Design review of a minibinder against a Pseudomonas MqsR family toxin

The starting design was a 67-residue minibinder that lay with its second and third helices and an acidic tail against the target, a Pseudomonas toxin of the MqsR family from a type II toxin-antitoxin system. All structures and binding outcomes here were computed, and none was measured.

Target sequence: MEAQKNENVGPTYNLENLKKTVKDLGKKSFTGSSMAGIAELGMTVEDAIDCIDCLCIDDFYKTMPSMKDPGHFQDVYHGKYWSEEIYIKFTGYTVGPVVISFKEK

Starting binder sequence: PSEEDVREFERILEEFIQGGESFESAYERAFAIILRMGDSDLSDALSMKLNDMHAAYLGDDDPEEED

Predicted starting complex, target first:
């Protein structure tokens, strides 16, 4: 019974709101692990923000439940930047969306 | 950004651990302190720590959910 159903009709969080939050908060919208992923790609946080700003709904891949709170969801996008394909995972904590993964797909 | 703000930040998280409030409530209060500190290396570091803790609390920090 550990299997989770990951298929949802669409994103949990509004993409334009995610972009606005990331632009407004900068580094404060990222986890330490997502910042490490950005650095491993050779990007700055500004590069990552620009990558996120360029996302569109067609880049949406899936939504998936959190492991410890299945009523809480994470949205996954496949972005492109510098010809790289980038796995980007967002969650919407109470204060607002947070980038929890940013890494090569 | 003061030492008092850092102590209050840590106290809020300790109160959550001791069995009081939901993590979401503690997160909101702690993040408000971070925003009050303004833009600095310290406030950036604290927000990343807080966001890592929130992800760990929900189980969101697992690195690879492919497919």
């Amino acid at each position: 019974m550990e299997a989770q159903k990951n298929e949802n009709v669409g994103p949990t969080y509004n993409l334009e709101n995610l972009k606005k939050t990331v632009k407004d908060l900068g580094k404060k919208s990222f986890t330490g692990s997502s910042m490490a992923g950005i650095a491993e790609l050779g990007m700055t946080v500004e590069d990552a923000i620009d990558c996120i700003d360029c996302l569109c709904i067609d880049d949406f891949y899936k939504t998936m439940p959190s492991m410890k709170d299945p009523g809480h969801f994470q949205d996954v996008y496949h972005g492109k930047y510098w010809s790289e394909e980038i796995y980007i995972k967002f969650t919407g904590y109470t204060v607002g969306p947070v980038v929890i993964s940013f890494k090569e797909k | 950004p003061s030492e008092e703000d850092v102590r209050e930040f840590e106290r809020i998280l300790e109160e959550f651990i001791q069995g009081g409030e939901s993590f979401e409530s503690a997160y909101e209060r702690a993040f408000a302190i971070i925003l009050r500190m303004g833009d600095s290396d310290l406030s950036d570091a604290l927000s990343m720590k807080l966001n890592d803790m929130h992800a760990a609390y929900l189980g969101d920090d697992d690195p690879e959910e492919e497919d």

On the binder's second helix, Tyr27 rested against target Tyr93 and Val95, and Phe31 against target Leu25, Lys28 and Val95. Binder Asp39, Ser43 and Asp44 made polar contacts with that same lysine. Farther along the third helix, binder Asn51, Asp52 and Leu58 hydrogen bonded to the target's backbone, and the tail ran on toward target Tyr87 and Tyr61. Each mutant was made from, and compared with, the best design at the time, called the template.

The first mutant combined S47E and D60Y, and as I read the prediction, it was a large loss for binding. Binder Ser47 had sat against target Lys28, while binder Asp60 had hydrogen bonded to target Ser66 and Gln74. The mutant could not be placed reliably on the target. Either larger side chain may have crowded its site, but neither could be blamed alone.

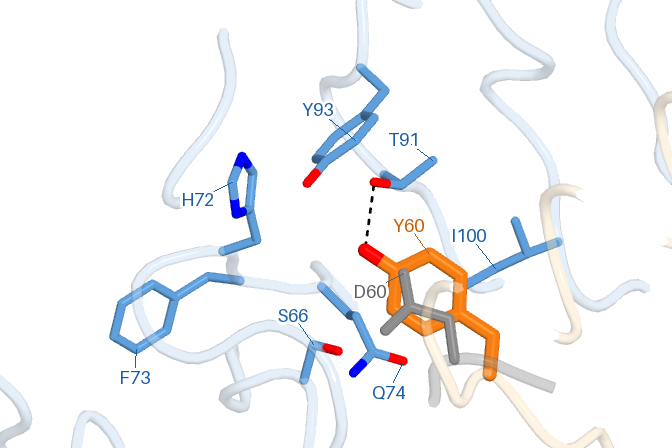
D60Y near target Ser66, Gln74 and Ile100, with the old side chain in gray, the new one in orange and target residues in blue. These views use one predicted model apiece and draw its polar contacts as dashes; a bond that most other predictions lack is treated as absent in the text.

When D44L was modeled, the complex was strongly destabilized. Leucine kept the aspartate's contact with target Lys27 but could not replace its salt bridge to target Lys28, which suggested that this third-helix position needed its negative charge.

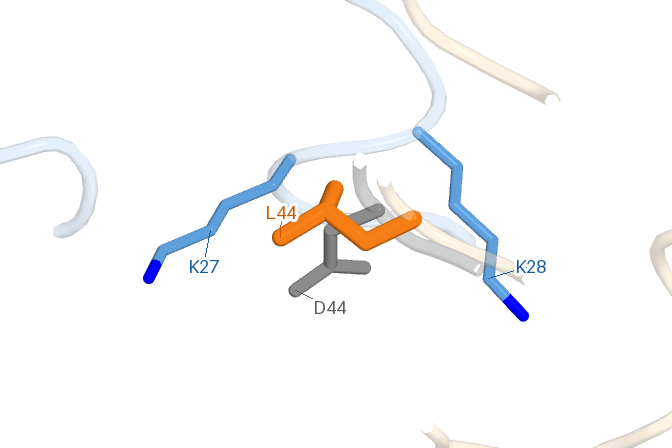
D44L beside target Lys27 and Lys28.

H54L left the design a stronger predicted binder, and this mutant became the template. On the third helix, histidine had touched target Tyr93; leucine reached target Val98 as well, and binder Phe23 also settled against the tyrosine. A fully nonpolar side chain probably suited this hydrophobic patch better.

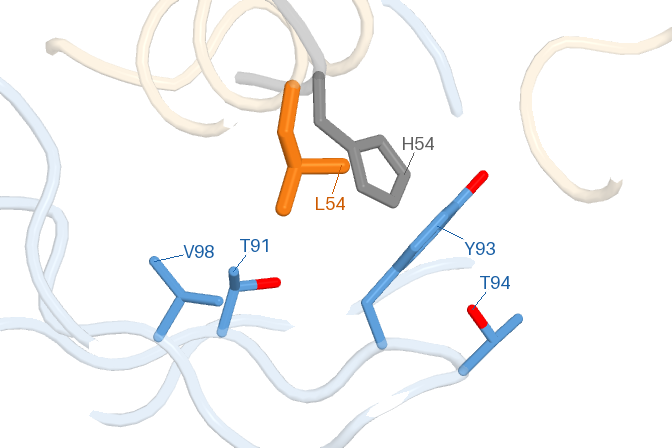
H54L among target Thr91, Tyr93, Thr94 and Val98.

When D67Q was introduced into the template, predicted binding held about steady, and the substitution was not kept. Neither side chain at the binder's last position had a lasting contact in this comparison. Binder Asp62 gained bonds to target Lys62 and Tyr87 without evident benefit.

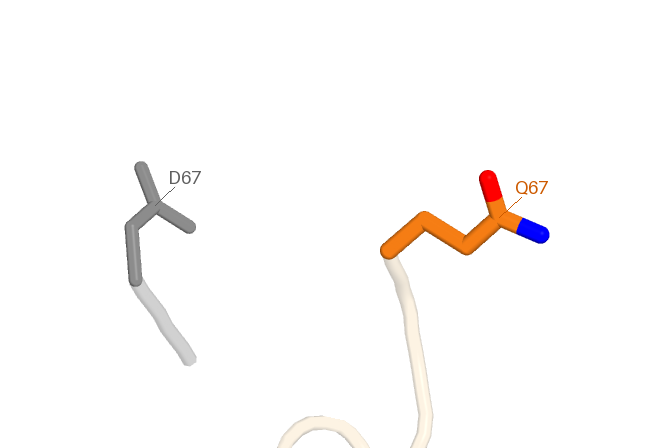
D67Q with the old binder laid onto the new pose and no target residue close enough to draw.

For E24P with S47A, the direction of predicted binding was upward, and both joined the template. On the second helix, glutamate had leaned on target Thr94, whereas proline only grazed it and Tyr93. Alanine kept serine's contact with target Lys28, and binder Met48 gained one with target Lys27. A methyl group may fit well against lysine's hydrocarbon stem, though the two substitutions were never separated.

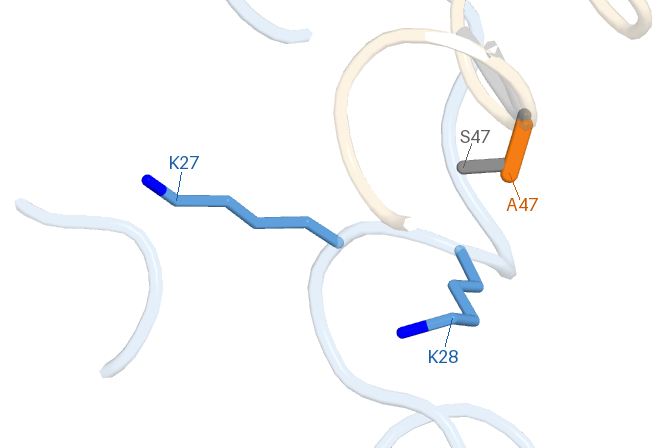
S47A next to target Lys27 and Lys28.

To my eye, D52Q with D62Q was a non-event for predicted binding. Binder Gln52 preserved the aspartate's hydrogen bonds to the backbone of target Gly32 and Ser33 and added bonds to target Thr31 and Ser33. In the tail, Gln62 gave up only a glancing contact with target Lys89. Hydrogen bonding, more than charge, seemed to matter at position 52.

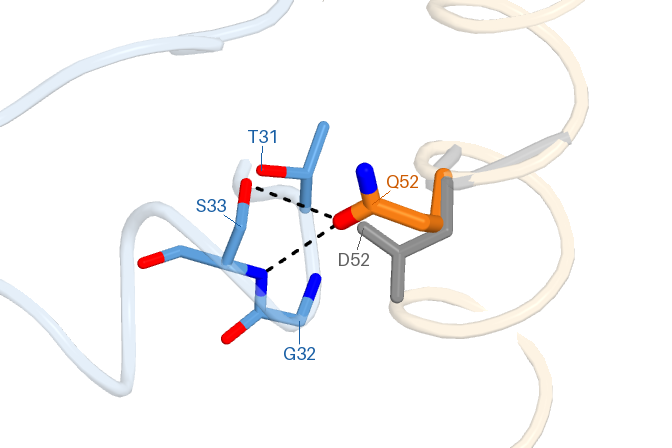
D52Q beside target Thr31, Gly32 and Ser33.

Modeling F31V gave a less stable complex. The binder's phenylalanine had spanned target Leu25, Lys28 and Val95, while valine reached only Val95. Being hydrophobic was apparently not enough without the ring's reach.

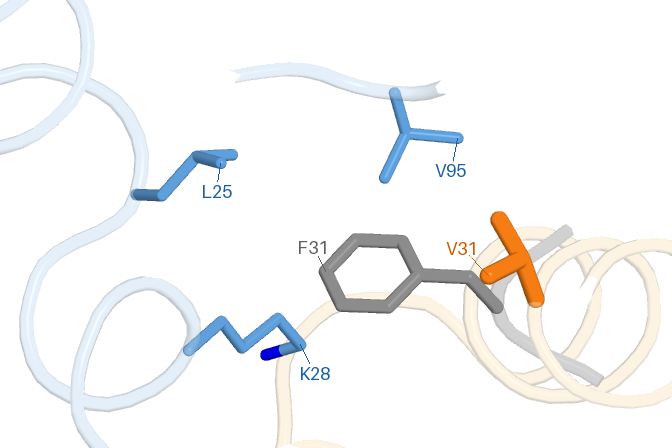
F31V with target Leu25, Lys28 and Val95.

L58G made the design a weaker binder in the prediction. Glycine retained the backbone hydrogen bonds to target Met67 and Lys68 but lost leucine's packing against target His72, and binder Ala56 no longer bonded to target Lys68. Lost packing and a looser end to the third helix may both have contributed.

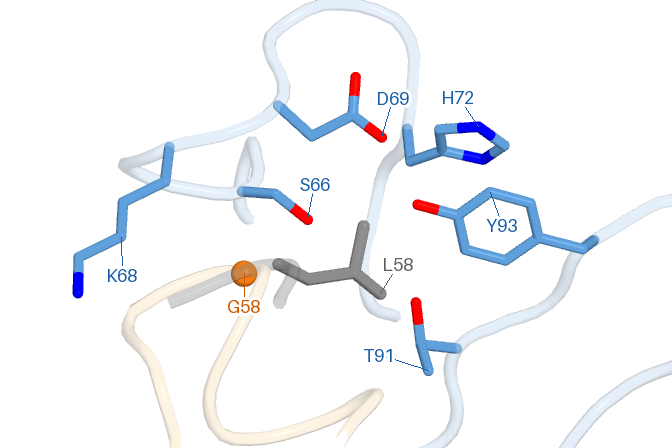
L58G near target Lys68, Asp69, His72 and Tyr93.

With D52Y in the template, computed binding declined sharply. Tyrosine merely brushed target Thr31 and made none of the aspartate's hydrogen bonds to the backbone of target Gly32 and Ser33. Those residues begin a target helix, a setting that often favors a compact hydrogen bond acceptor, and the ring was probably too bulky to serve.

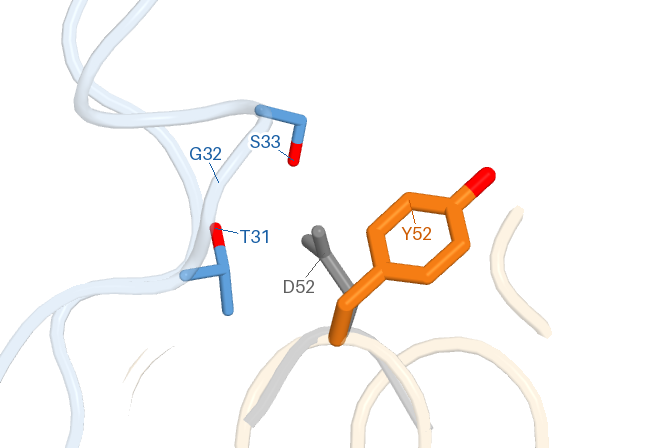
D52Y alongside target Thr31, Gly32 and Ser33.

The pair P24I and D44V sent predicted binding downward. Binder Ile24 rested more fully on target Tyr93 than proline had, while binder Val44 touched target Lys27 and Lys28 without a salt bridge. Given D44L, the missing charge was the likelier cause, although the pairing left that unproven.

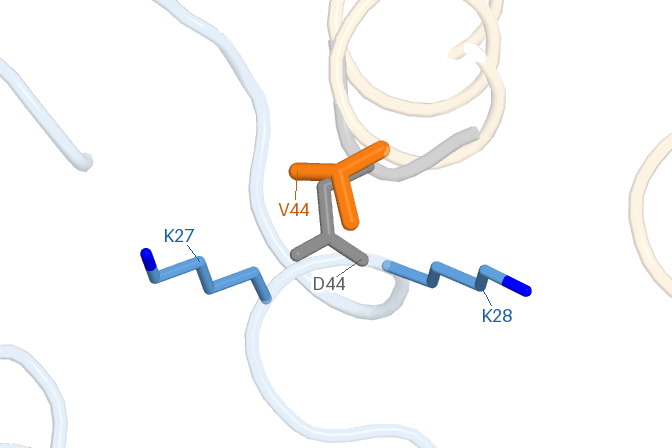
D44V beside target Lys27 and Lys28.

I read D44R as a large predicted loss for binding. No dependable placement emerged, so the arginine's contacts were unknown. Replacing the partner of target Lys28 with a positive charge, close to target Lys27 as well, plausibly turned attraction into repulsion.

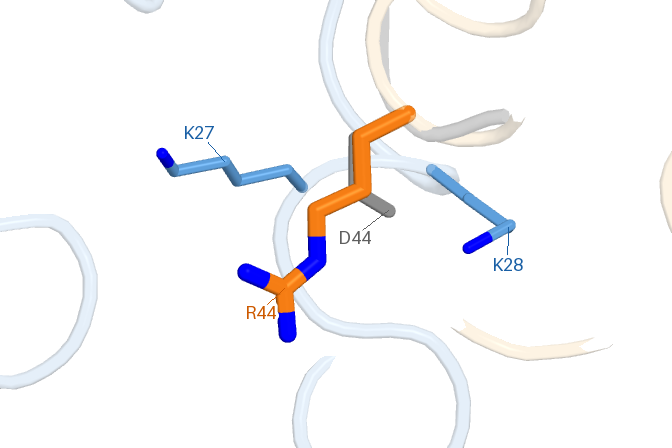
D44R near target Lys27 and Lys28, with the mutant laid onto the earlier design's pose.

When A47Q was modeled, the complex lost a great deal of stability. Glutamine touched target Lys28 as alanine had, but binder Met48 lost its contact with target Lys27 and its backbone hydrogen bond to target Gly32, and binder Phe31 came off target Leu25. The longer side chain may have wedged the surfaces apart, consistent with the earlier mutant carrying S47E.

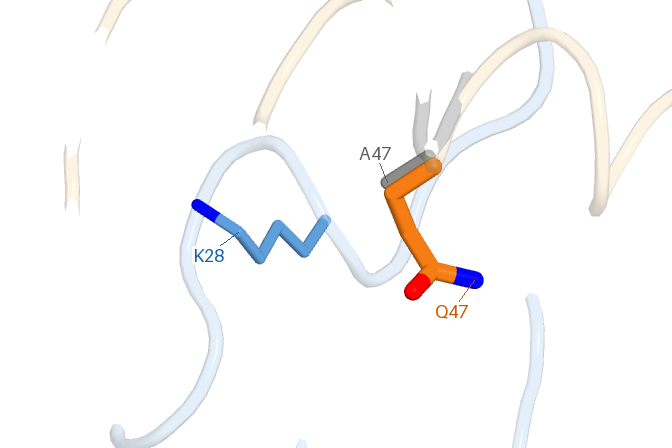
A47Q next to target Lys28.

Y27H and M48I together left a weaker predicted binder. Binder His27 kept tyrosine's contacts with target Tyr93 and Val95 and added a hydrogen bond to target Thr94. Binder Ile48 held only target Thr31, giving up methionine's contacts with target Lys27, Gly32 and Met35, and binder Asp52 lost part of its hold too. This pointed toward the shorter, branched isoleucine without clearing the histidine.

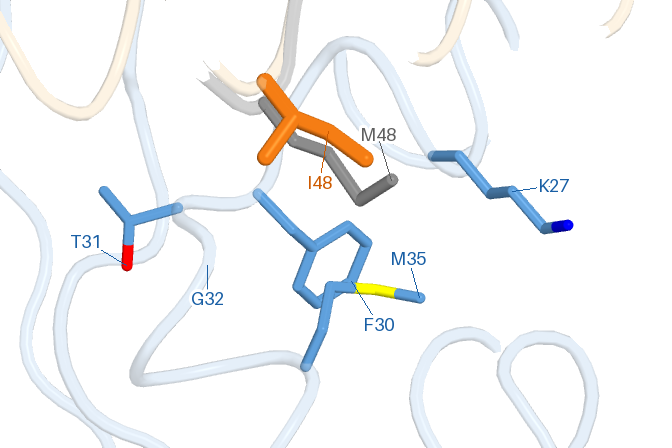
M48I among target Lys27, Thr31, Gly32 and Met35.

When D67Q was introduced again, now into the template carrying Pro24 and Ala47, predicted binding improved, and the substitution was kept. Neither aspartate nor glutamine held a stable contact there, but binder Asp62 and Glu65 engaged target Tyr87, and binder Glu64 hydrogen bonded to target Tyr61. Removing a charge may have let the acidic tail settle differently. The contacts did not explain why the same substitution had been neutral before.

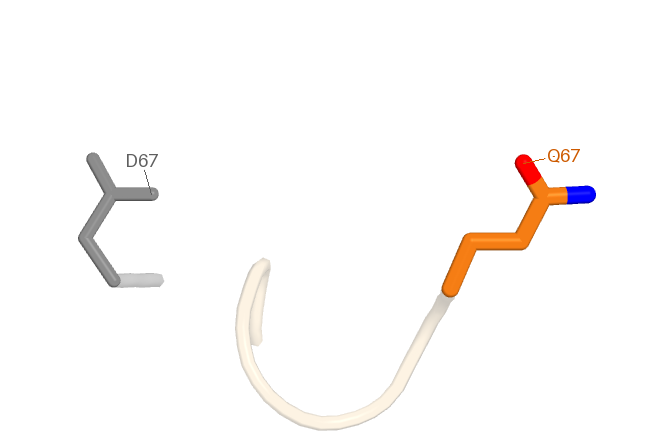
D67Q, with the old binder overlaid on the new pose and no target residue within drawing distance.

For Y27H with D44V, the predicted direction was steeply downward. Binder His27 kept target Tyr93 but lost Val95, and binder Val44 again lacked the salt bridge to target Lys28, from which binder Phe31 also withdrew. Both substitutions had appeared only in unfavorable pairs, so their shares remained uncertain.

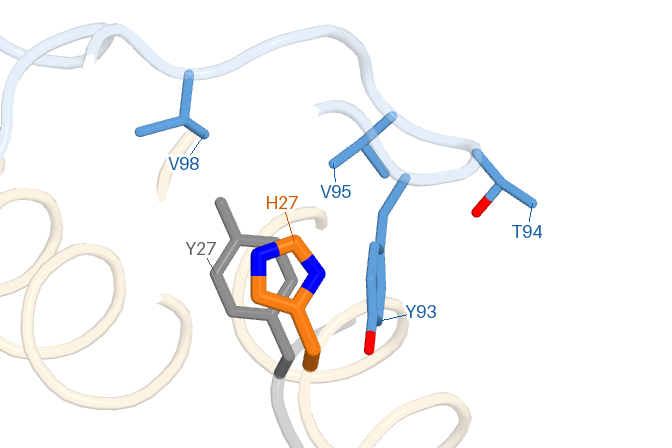
Y27H near target Tyr93, Thr94, Val95 and Val98.

The way I saw it, D52L was a heavy loss for computed binding. Leucine only skimmed target Thr31, Gly32 and Ser33, and the hydrogen bonds to the target's backbone disappeared. Because leucine resembles aspartate in shape, this strengthened the inference that the site needed a polar acceptor.

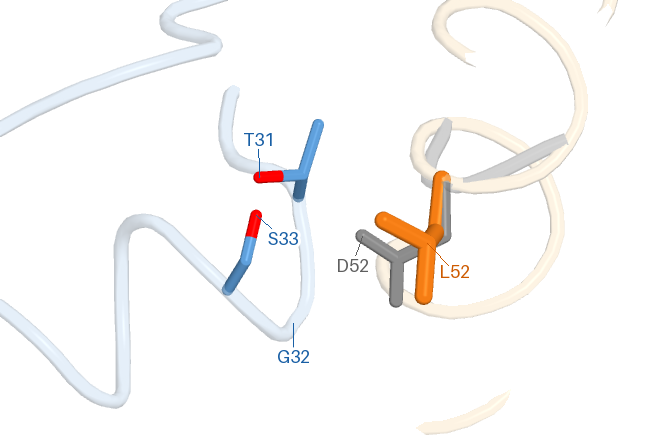
D52L with target Thr31, Gly32 and Ser33.

Once I34V was modeled, the complex was destabilized. Valine on the second helix still touched target Lys28, as isoleucine had, while the distant binder residues Gly59 and Asp62 lost bonds to the target. The smaller side chain may have covered the lysine less well, but the local contacts gave no clear explanation.

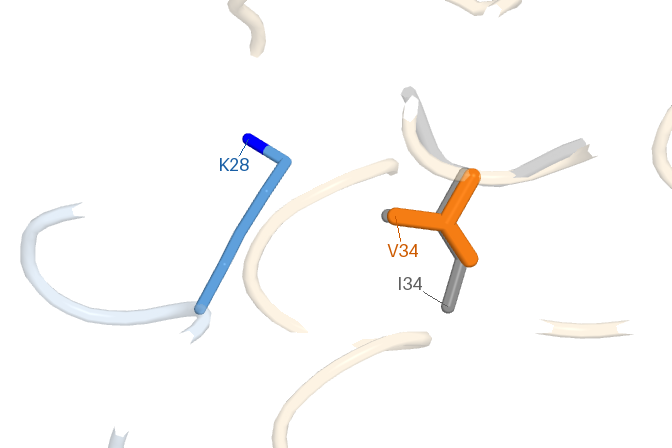
I34V beside target Lys28.

The best design overall carried E24P, S47A, H54L and D67Q. It was predicted to bind far better than the starting design, with a confidently modeled interface.

Final binder sequence: PSEEDVREFERILEEFIQGGESFPSAYERAFAIILRMGDSDLSDALAMKLNDMLAAYLGDDDPEEEQ

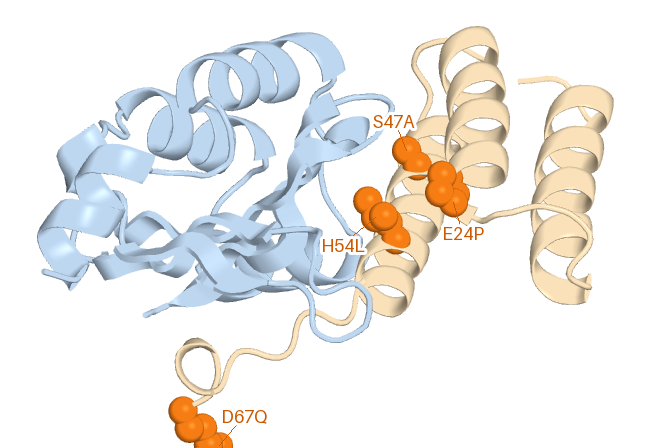
The final complex, with the target in pale blue, the binder in pale orange and the side chains that differ from the start as orange spheres.

The predictions favored a binder that enclosed target Lys28 with both packing and charge: a large hydrophobic ring at binder position 31, isoleucine over valine at 34, aspartate at 44 and a small residue at 47. Binder Asp39, Ser43 and Asn51 also bonded to that lysine but were never varied. Around target Thr31 to Met35, the favored binder had a long, flexible methionine at 48 and a hydrogen bond acceptor at 52, either aspartate or apparently glutamine. Binder Leu54 and Tyr27 covered the patch formed by target Tyr93, Val95 and Val98, and binder Leu58 supplied packing against target His72. Support for binder Pro24 and Ala47 came only as a pair, and the benefit of Gln67 depended on the template. The predictions argued against nonpolar or positive residues at binder position 44, long side chains at 47, hydrophobic or aromatic ones at 52, and trimming the side chains at 31, 34 or 58.